# Editing a minibinder against an OsmC family peroxiredoxin

The target was the OsmC family peroxiredoxin from Mycetocola reblochoni.

Target sequence: MPVTSEATARWSGTLTGGDGEVALASTPGLTLPVTWASRSEGTGQTSTPEELLGAAHAACFSMAFAKVLGDEGTPPETIQATAAVTFSQGTGITGSHLLVSATVPGLTSERFAELAEQAKQNCPVSVALAGVTVTLEASLA

Starting binder sequence: DEYERYRRLMLRFFRRHGVDLDDFLARNGLTEEQAVLAFRWVFRTGGRQSPRAFLRRMIRAAQVYQPANLRERLRALRQ

Predicted complex (target, then binder):
């Protein structure tokens, strides 16, 4: 049986003059504002679809990486992942660029890099993003 | 050399937007090398964004550039 997670957006007004909110079913009472200006001009004053996608990608990568590290016998102490998702008006979502740091006792830098790349390729969100550029820069702390 | 290119771009950005480099480094506990590497990553993965958003992303990205792997990254860029 599949697991379903639900998010809702409400939008008011025109594209350029209006605004919206995003809510997650699991977290009642919390909303994230969204505007076209933040998406198209990078104002940083509200969230964007790309920021939400980046959150999903970073979370998915972290889980996939934790599994891969655990299977190696070197579980992580911490993983911090950031996904920068790029949007170009007229083209669409063009990329998701992962920047990752992890504390993994007992792991060599060479093996760390191999496992991080494996996690990037196996992460379900990376698989869903097969049509865009996905990159990874990972550092063993 | 690529490191110096991004260093100059970072300094131009800071001057254009009135950001004191020494104050930025001190307030965030960063070395100049960490800031240049963070600037490079944000710049290369950037798009249109406000200076405030850019700086926020720099601070987060700088957390990745730690002493353990910093030397190797810097050597690659300074060729």
């Amino acid at each position: 049986m599949p697991v379903t997670s639900e998010a809702t957006a409400r939008w008011s007004g025109t594209l350029t003059g209006g605004d919206g909110e995003v809510a997650l079913a699991s977290t009642p009472g919390l909303t994230l504002p969204v505007t076209w200006a933040s998406r198209s001009e990078g104002t940083g004053q509200t969230s964007t679809p790309e920021e939400l996608l980046g959150a999903a990608h970073a979370a998915c990568f972290s889980m996939a990486f934790a599994k891969v590290l655990g299977d190696e016998g070197t579980p992580p102490e911490t993983i911090q992942a950031t996904a920068a998702v790029t949007f170009s008006q007229g083209t669409g979502i063009t990329g998701s660029h992962l920047l990752v740091s992890a504390t993994v006792p007992g792991l060599t830098s060479e093996r760390f890099a191999e496992l991080a790349e494996q996690a990037k390729q196996n992460c379900p969100v990376s698989v869903a993003l097969a049509g865009v550029t996905v990159t990874l820069e990972a550092s063993l702390a | 050399d690529e490191y110096e290119r991004y260093r100059r771009l970072m300094l131009r950005f800071f001057r254009r937007h009135g950001v004191d480099l020494d104050d930025f480094l001190a307030r965030n506990g960063l070395t100049e090398e960490q800031a240049v590497l963070a600037f490079r990553w944000v710049f290369r993965t950037g798009g249109r964004q406000s200076p405030r958003a850019f700086l926020r992303r720099m601070i987060r990205a700088a957390q990745v550039y730690q002493p353990a792997n910093l030397r190797e990254r810097l050597r690659a860029l300074r060729q």

All the structures and effects on binding described here were predicted computationally, and none was measured at the bench.

## The loops and the target's Glu41 region

The first step was Ser50→Leu, in the binder loop between helices 3 and 4. Ser50 made a main-chain hydrogen bond with the backbone of target Gly42, and it lay against target Thr43 and hydrogen-bonded to that backbone too. Predicted affinity was essentially unchanged, so the starting design remained the running best. Leucine kept the Gly42 bond and the packing but lost the bond to Thr43, which suggested that this bond was dispensable.

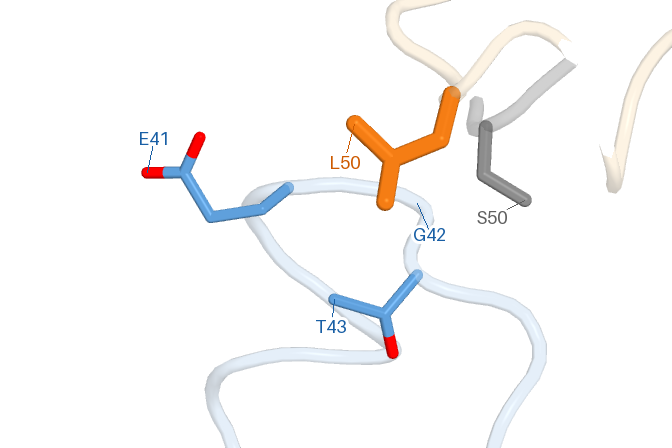
Ser50→Leu beside target Glu41, Gly42 and Thr43, with the old side chain in gray, the new one in orange and the target's residues in blue. These views use one predicted model apiece and draw its polar contacts as dashes; the description keeps to bonds found in a majority of the models.

Asp20→Ser changed another binder loop, where the aspartate had no lasting contact with the target. The edit was expected to leave affinity much as it was and was not kept. Serine made no stable contact either, so the lost charge probably mattered little to the interface.

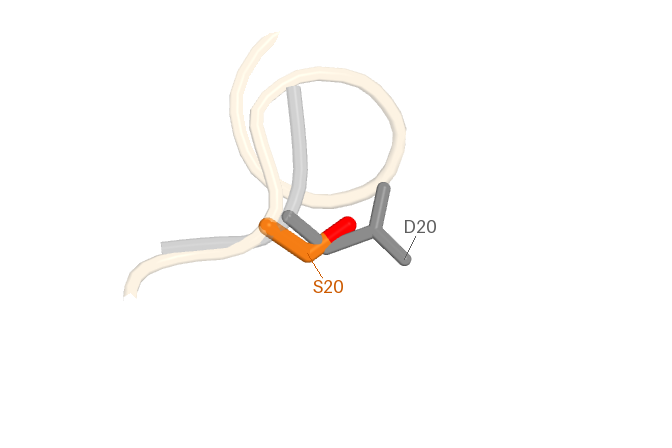
Asp20→Ser, with no target residue near enough to be drawn.

The next step paired Gln49→Thr with Ser50→His. Binder Gln49 only grazed target Glu41 and Gly42, while Ser50 held on to Gly42 and Thr43. Together the edits made no appreciable difference to expected affinity, and neither was carried forward. Threonine stayed as peripheral as glutamine, and histidine, like leucine, kept the Gly42 bond and the Thr43 packing. A bond between two backbones needs no particular side chain, which may explain the tolerance at position 50.

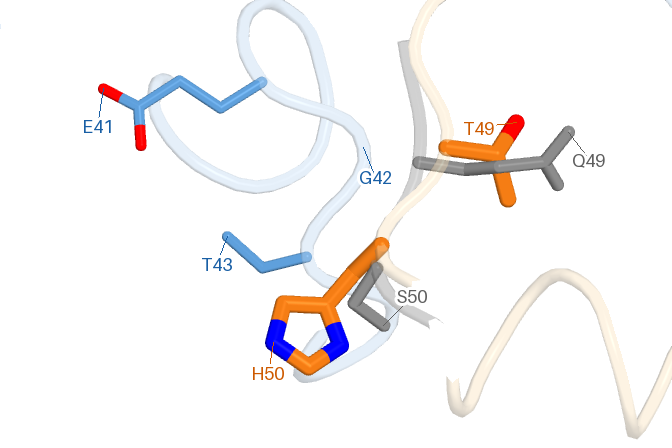
Gln49→Thr and Ser50→His near target Glu41, Gly42 and Thr43.

Arg48→Lys and Arg60→Ala also came together. In the binder, loop residue Arg48 rested against Glu41 of a target helix, and Arg60 in helix 4 brushed target Gln80. This pair was expected to enhance affinity, and it became the running best.

Lys48 kept the packing and added a salt bridge to Glu41, while Ala60 had no persistent partner. On binder helix 3, Trp41 gained contact with target Leu98, and Thr45 with target Ala84. Replacing two bulky arginines may have let the binder settle more closely, but the gain could not be assigned to either edit, or to the salt bridge.

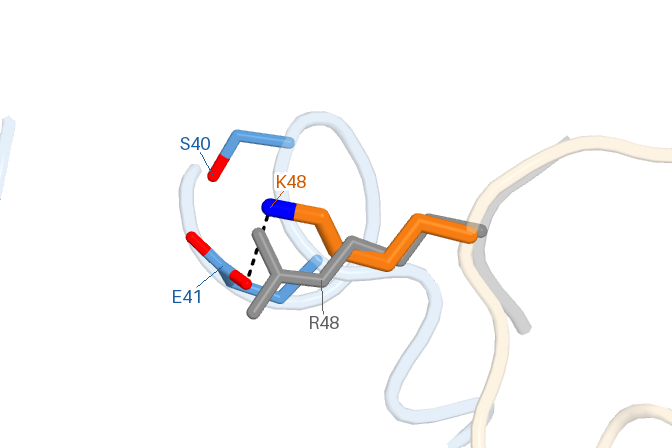
Arg48→Lys beside target Ser40 and Glu41.

## Helix 4 on the target's strands

Val64→Asp altered a helix 4 residue that sat on the target strand carrying Leu99, Val100 and Ser101. The edit was expected to reduce affinity and was dropped. Aspartate still touched Leu99 and Ser101, and it hydrogen-bonded to target Thr82 and the Ser101 backbone. It no longer reached Val100, however, and binder Asn69 came off target Ala141. Stripping water from a carboxylate beside a leucine is costly, and the new bonds probably did not repay that cost.

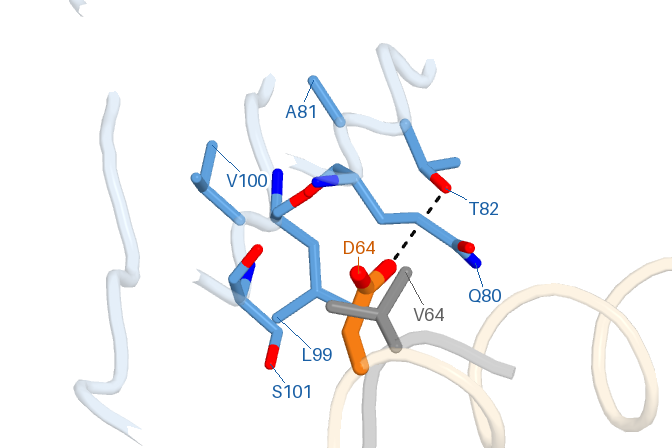
Val64→Asp with target Gln80, Thr82 and Leu99 to Ser101.

One turn back along the helix came Ala61→Tyr, where the alanine's methyl group only just reached target Leu99. A large reduction in affinity was expected, and the running best stood. The variant could not be placed on the target with confidence, so it offered no reliable contacts to interpret. One plausible reading was that the ring had no room between the helix and the strands.

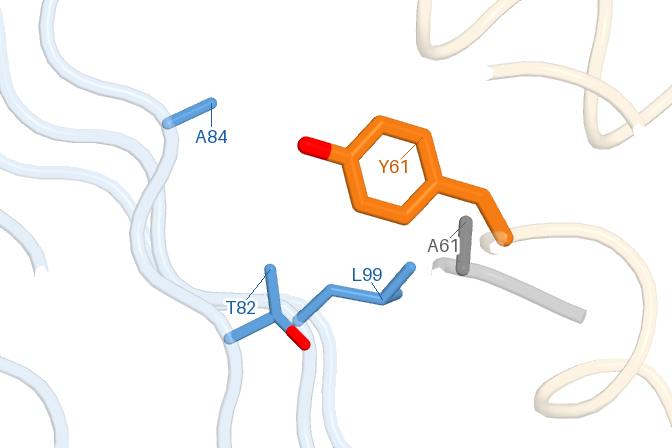
Ala61→Tyr with target Thr82, Ala84 and Leu99.

## The loop contact with target Glu41

Lys48→His replaced the binder lysine that lay against target Glu41 and paired with its charge. Expected affinity hardly moved, and lysine was retained. Histidine, which is mostly uncharged at neutral pH, only skimmed target Glu41 and Gly42, and binder Tyr65 stopped packing against target Glu137. Apparently neither that packing nor the salt bridge was essential.

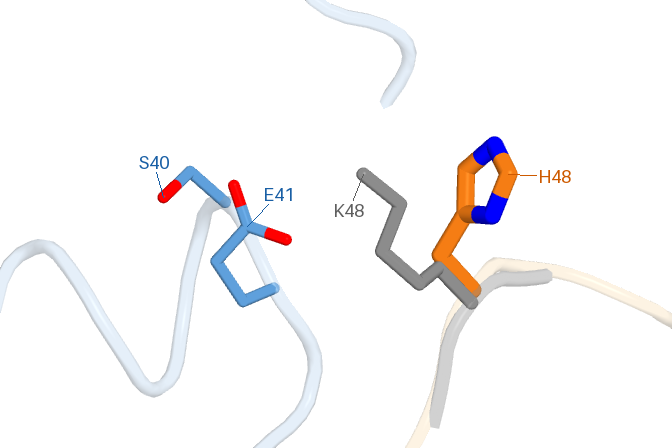
Lys48→His beside target Ser40 and Glu41.

Lys48→Gly removed the side chain facing target Glu41 altogether. The prediction was again about neutral, leaving the running best unchanged. Glycine had no sustained contact with the target, and the same Tyr65 packing disappeared. Exposed salt bridges often contribute little because water competes for both charges, and that may have been the case here.

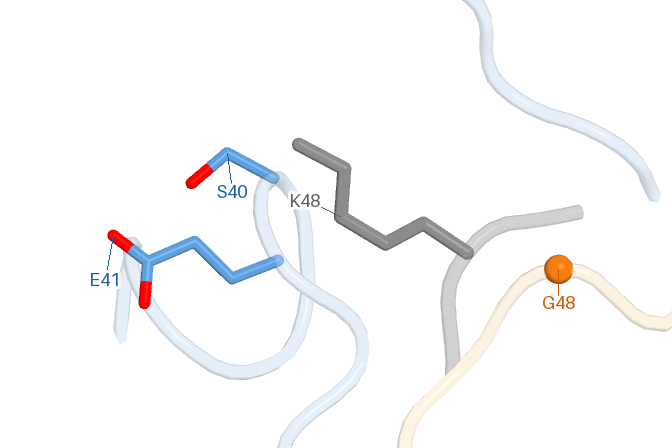
Lys48→Gly beside target Ser40 and Glu41.

## Helices 4 and 5 across the strands

Val64→Phe and Arg73→Lys were made in one step. Binder Val64 covered target Leu99 to Ser101, while Arg73 in helix 5 leaned on target Glu137, formed a salt bridge with it and hydrogen-bonded to target Ser139. The combination was expected neither to enhance nor to reduce affinity noticeably, and it was not adopted.

Phenylalanine kept the valine's partners and spread onto target Gln80, Ala81 and Thr82. Lysine reproduced the arginine's interactions, while binder Asn69 lost a hydrogen bond to target Ser101. Both edits preserved the chemical character of their positions, which probably made them tolerable, although a gain from one could have masked a loss from the other.

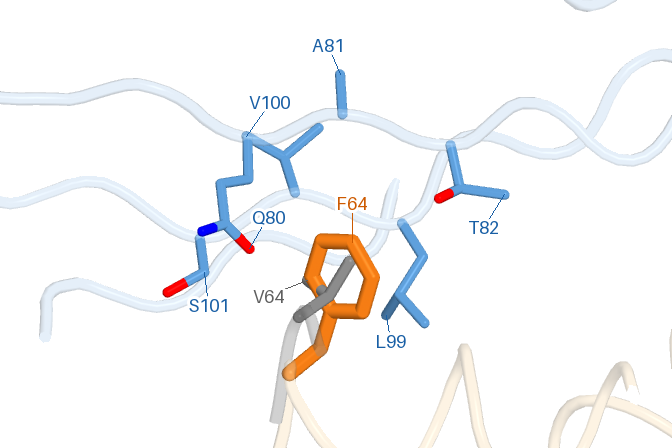
Val64→Phe with target Gln80 to Thr82 and Leu99 to Ser101.

Ala61→Ile put a branched aliphatic side chain where the binder's alanine had lightly touched target Leu99. It was expected to reduce affinity, so alanine stayed. Isoleucine packed against target Thr82 and Leu99. Binder Trp41 gained contact with target Glu137 as Tyr65 lost its packing there, and binder Val64 reached target Gln80. These added contacts did not explain the decline, though crowding under the helix or isoleucine's weaker helical preference might have.

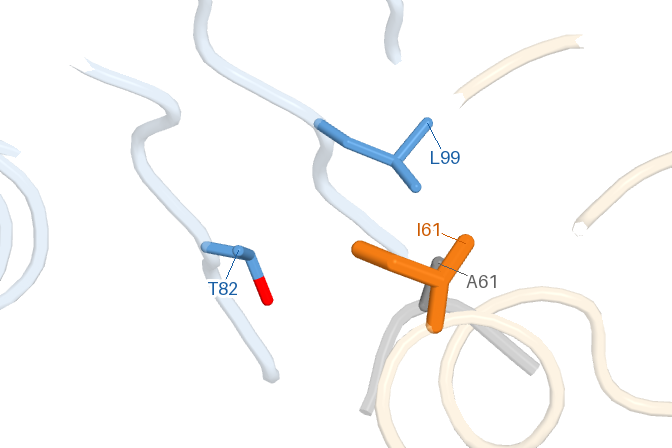
Ala61→Ile with target Thr82 and Leu99.

Arg73→Tyr exchanged the helix 5 arginine that engaged target Glu137 and Ser139. Predicted affinity fell, and the edit was discarded. Tyrosine lay against both residues and still hydrogen-bonded to Ser139, but could not form the salt bridge. Nearby, binder Ala68 replaced Asn69 against target Ala141, and Asn69 bonded to Ser139. Since lysine had been tolerated, albeit alongside another edit, the missing positive charge was the likeliest cause.

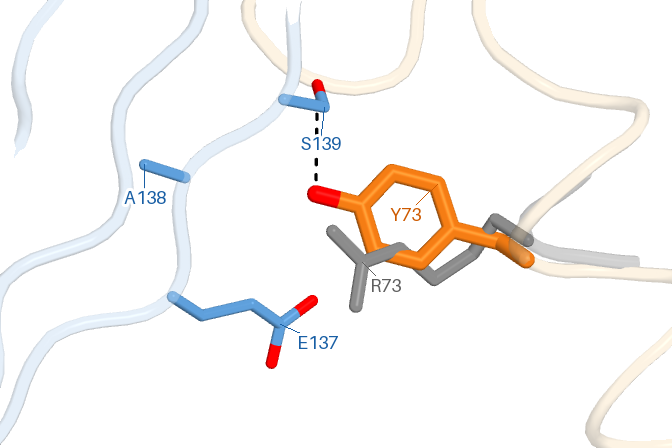
Arg73→Tyr with target Glu137, Ala138 and Ser139.

Pro67→Asn changed the end of binder helix 4, where the proline made no consistent contact with the target. The edit was expected to enhance affinity greatly, and it joined Lys48 and Ala60 in the running best.

Asn67 hydrogen-bonded to target Ser101 through its backbone, and to Ser101 and Thr103 through its side chain. Binder Asn69 traded its own bond to Ser101 for a main-chain pairing with target Leu140, and binder Val64 picked up target Gln80, although Tyr65 no longer packed against target Glu137. Proline has no backbone NH and no polar side chain, whereas asparagine has both. It probably suited these hydroxyl-bearing strand residues and also let the following binder loop sit better.

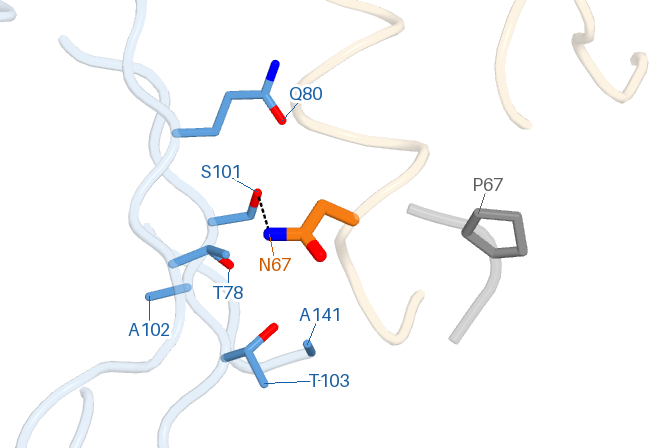
Pro67→Asn, with the old binder laid onto the new pose, near target Gln80, Ser101, Thr103 and Ala141.

## Helix 4 and its flanking loops

Ala61→Met introduced a long, flexible side chain at the binder's glancing contact with target Leu99. Expected affinity dropped sharply, and the running best was unaltered. Methionine settled against target Thr82, and the binder shifted on the target. Its Arg40 now formed a salt bridge with target Glu137, its Arg56 met target Gly44 and its Ala68 met target Ala141, but Lys48 and Gln49 let go of target Glu41 and Gly42. Even a flexible side chain seemed too large to fit without displacing the binder.

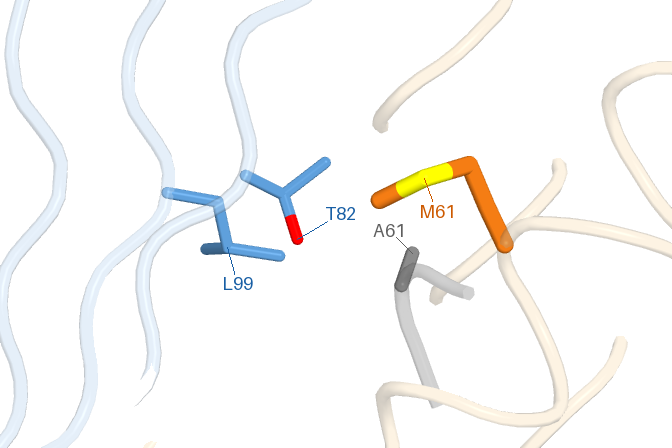
Ala61→Met with target Thr82 and Leu99.

Lys48→Arg and Ala68→Ser edited the binder loops on either side of helix 4. Lys48 had its packing and salt bridge with target Glu41, and Ala68 was in faint contact with target Ser101 and Ser139 to Ala141. The pair was expected to reduce affinity and was set aside. Arginine lay against Glu41 without the salt bridge, and serine remained as marginal as alanine. This was consistent with arginine being less suitable at position 48, but neither comparison with lysine isolated it, and the serine could have been responsible.

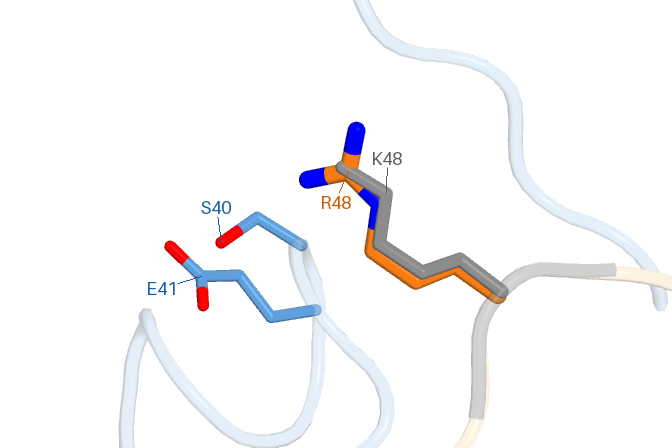
Lys48→Arg beside target Ser40 and Glu41.

Ala61→Leu placed another hydrophobic residue where the binder's methyl group approached target Leu99. It was expected to reduce affinity substantially and was not retained. Leucine contacted target Thr82, while binder Val64 lost its own contact with that threonine and binder Tyr65 lost its hydrogen bond to target Glu137. Aromatic, branched and flexible replacements had all fared worse than alanine, pointing to size as the probable common problem.

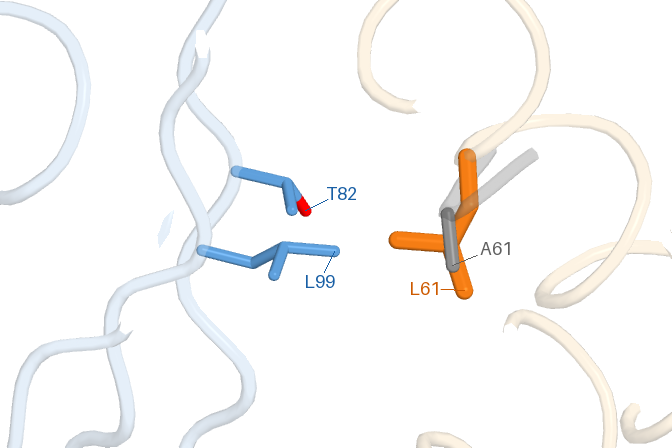
Ala61→Leu with target Thr82 and Leu99.

Lys48→Tyr swapped the binder's charged partner for target Glu41 for an aromatic ring. A reduction in affinity was predicted, so lysine remained. Tyrosine rested on Glu41 without a salt bridge. Binder Thr45 and Gln49 lost their contacts with target Ala84 and Gly42, respectively, though binder Arg73 gained a bond to the backbone of target Ala138. Because glycine and histidine had been tolerated, disturbance from the bulkier ring was a more plausible cause than the loss of charge.

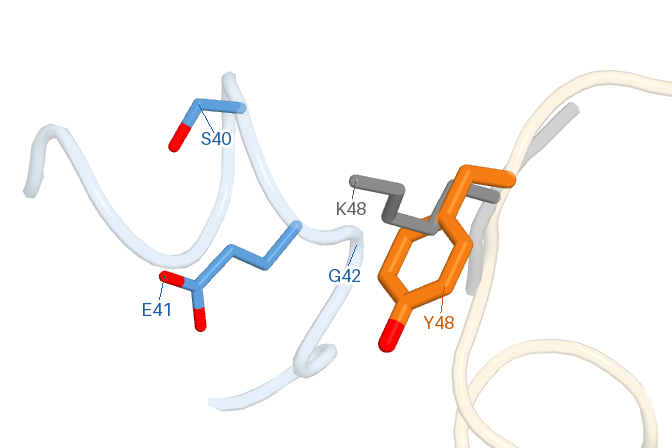
Lys48→Tyr beside target Ser40, Glu41 and Gly42.

## Helix 5 opposite target Glu137

Arg73→Phe replaced the binder arginine that paired with target Glu137 and hydrogen-bonded to target Ser139. The edit was expected to reduce affinity greatly and was left out. Phenylalanine lay against target Leu99 and Ser139 and made neither polar interaction. Binder Tyr65 and Asn69 also lost their bonds to target Glu137 and Leu140, and a new salt bridge from binder Arg40 to Glu137 evidently did not compensate. Tyrosine's hydroxyl may explain its milder penalty, although it was tried on an earlier running best.

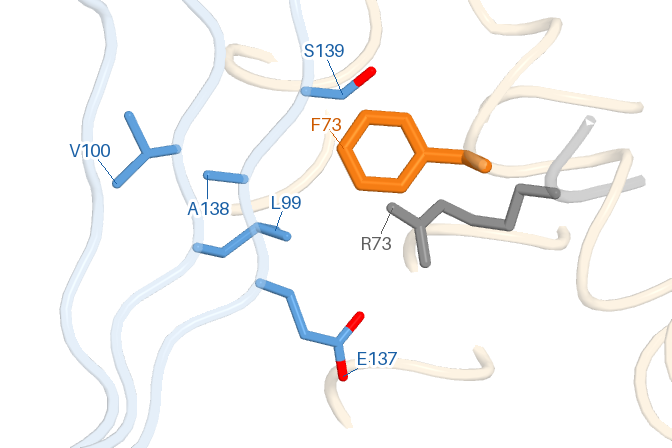
Arg73→Phe with target Leu99, Val100 and Glu137 to Ser139.

## The whole interface

The best design overall carried Arg48→Lys, Arg60→Ala and Pro67→Asn. Together they were expected to enhance affinity greatly over the starting design, and the interface was predicted with confidence.

Final binder sequence: DEYERYRRLMLRFFRRHGVDLDDFLARNGLTEEQAVLAFRWVFRTGGKQSPRAFLRRMIAAAQVYQNANLRERLRALRQ

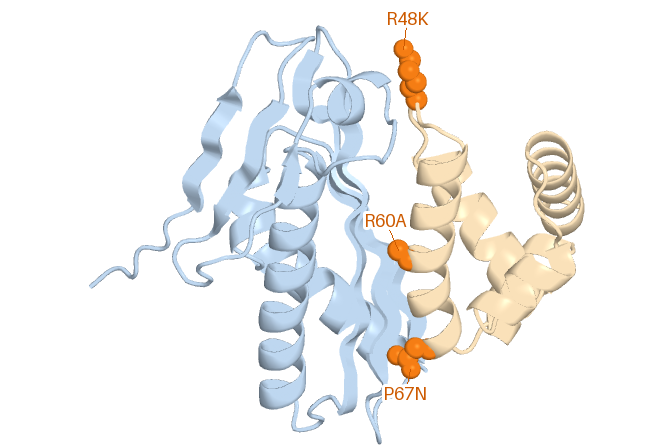
The whole final complex, with the target in pale blue, the binder in pale orange and the side chains that differ from the start as orange spheres.

The predictions favored a binder that covered target Leu99 with hydrophobic side chains and made polar contacts around it. Binder Trp41, Val64 and Tyr65 supplied that cover, with Thr45 on target Ala84 and His97, although of these only Val64 was edited. Position 64 appeared to want a nonpolar residue, and position 61 did best as a small alanine.

The clearest predicted gain came from asparagine at binder position 67, bonding to target Ser101 and Thr103 while binder Asn69 paired with the backbone of target Leu140. Position 73 favored a positive side chain able to reach target Glu137 and Ser139. The binder loop facing target Glu41 to Thr43 was more permissive, accepting lysine, histidine or glycine at 48 and several side chains at 50 while its backbone bond persisted. The choices the predictions argued against were added bulk at 61, a carboxylate at 64, uncharged aromatics at 73, and tyrosine or, less certainly, arginine at 48.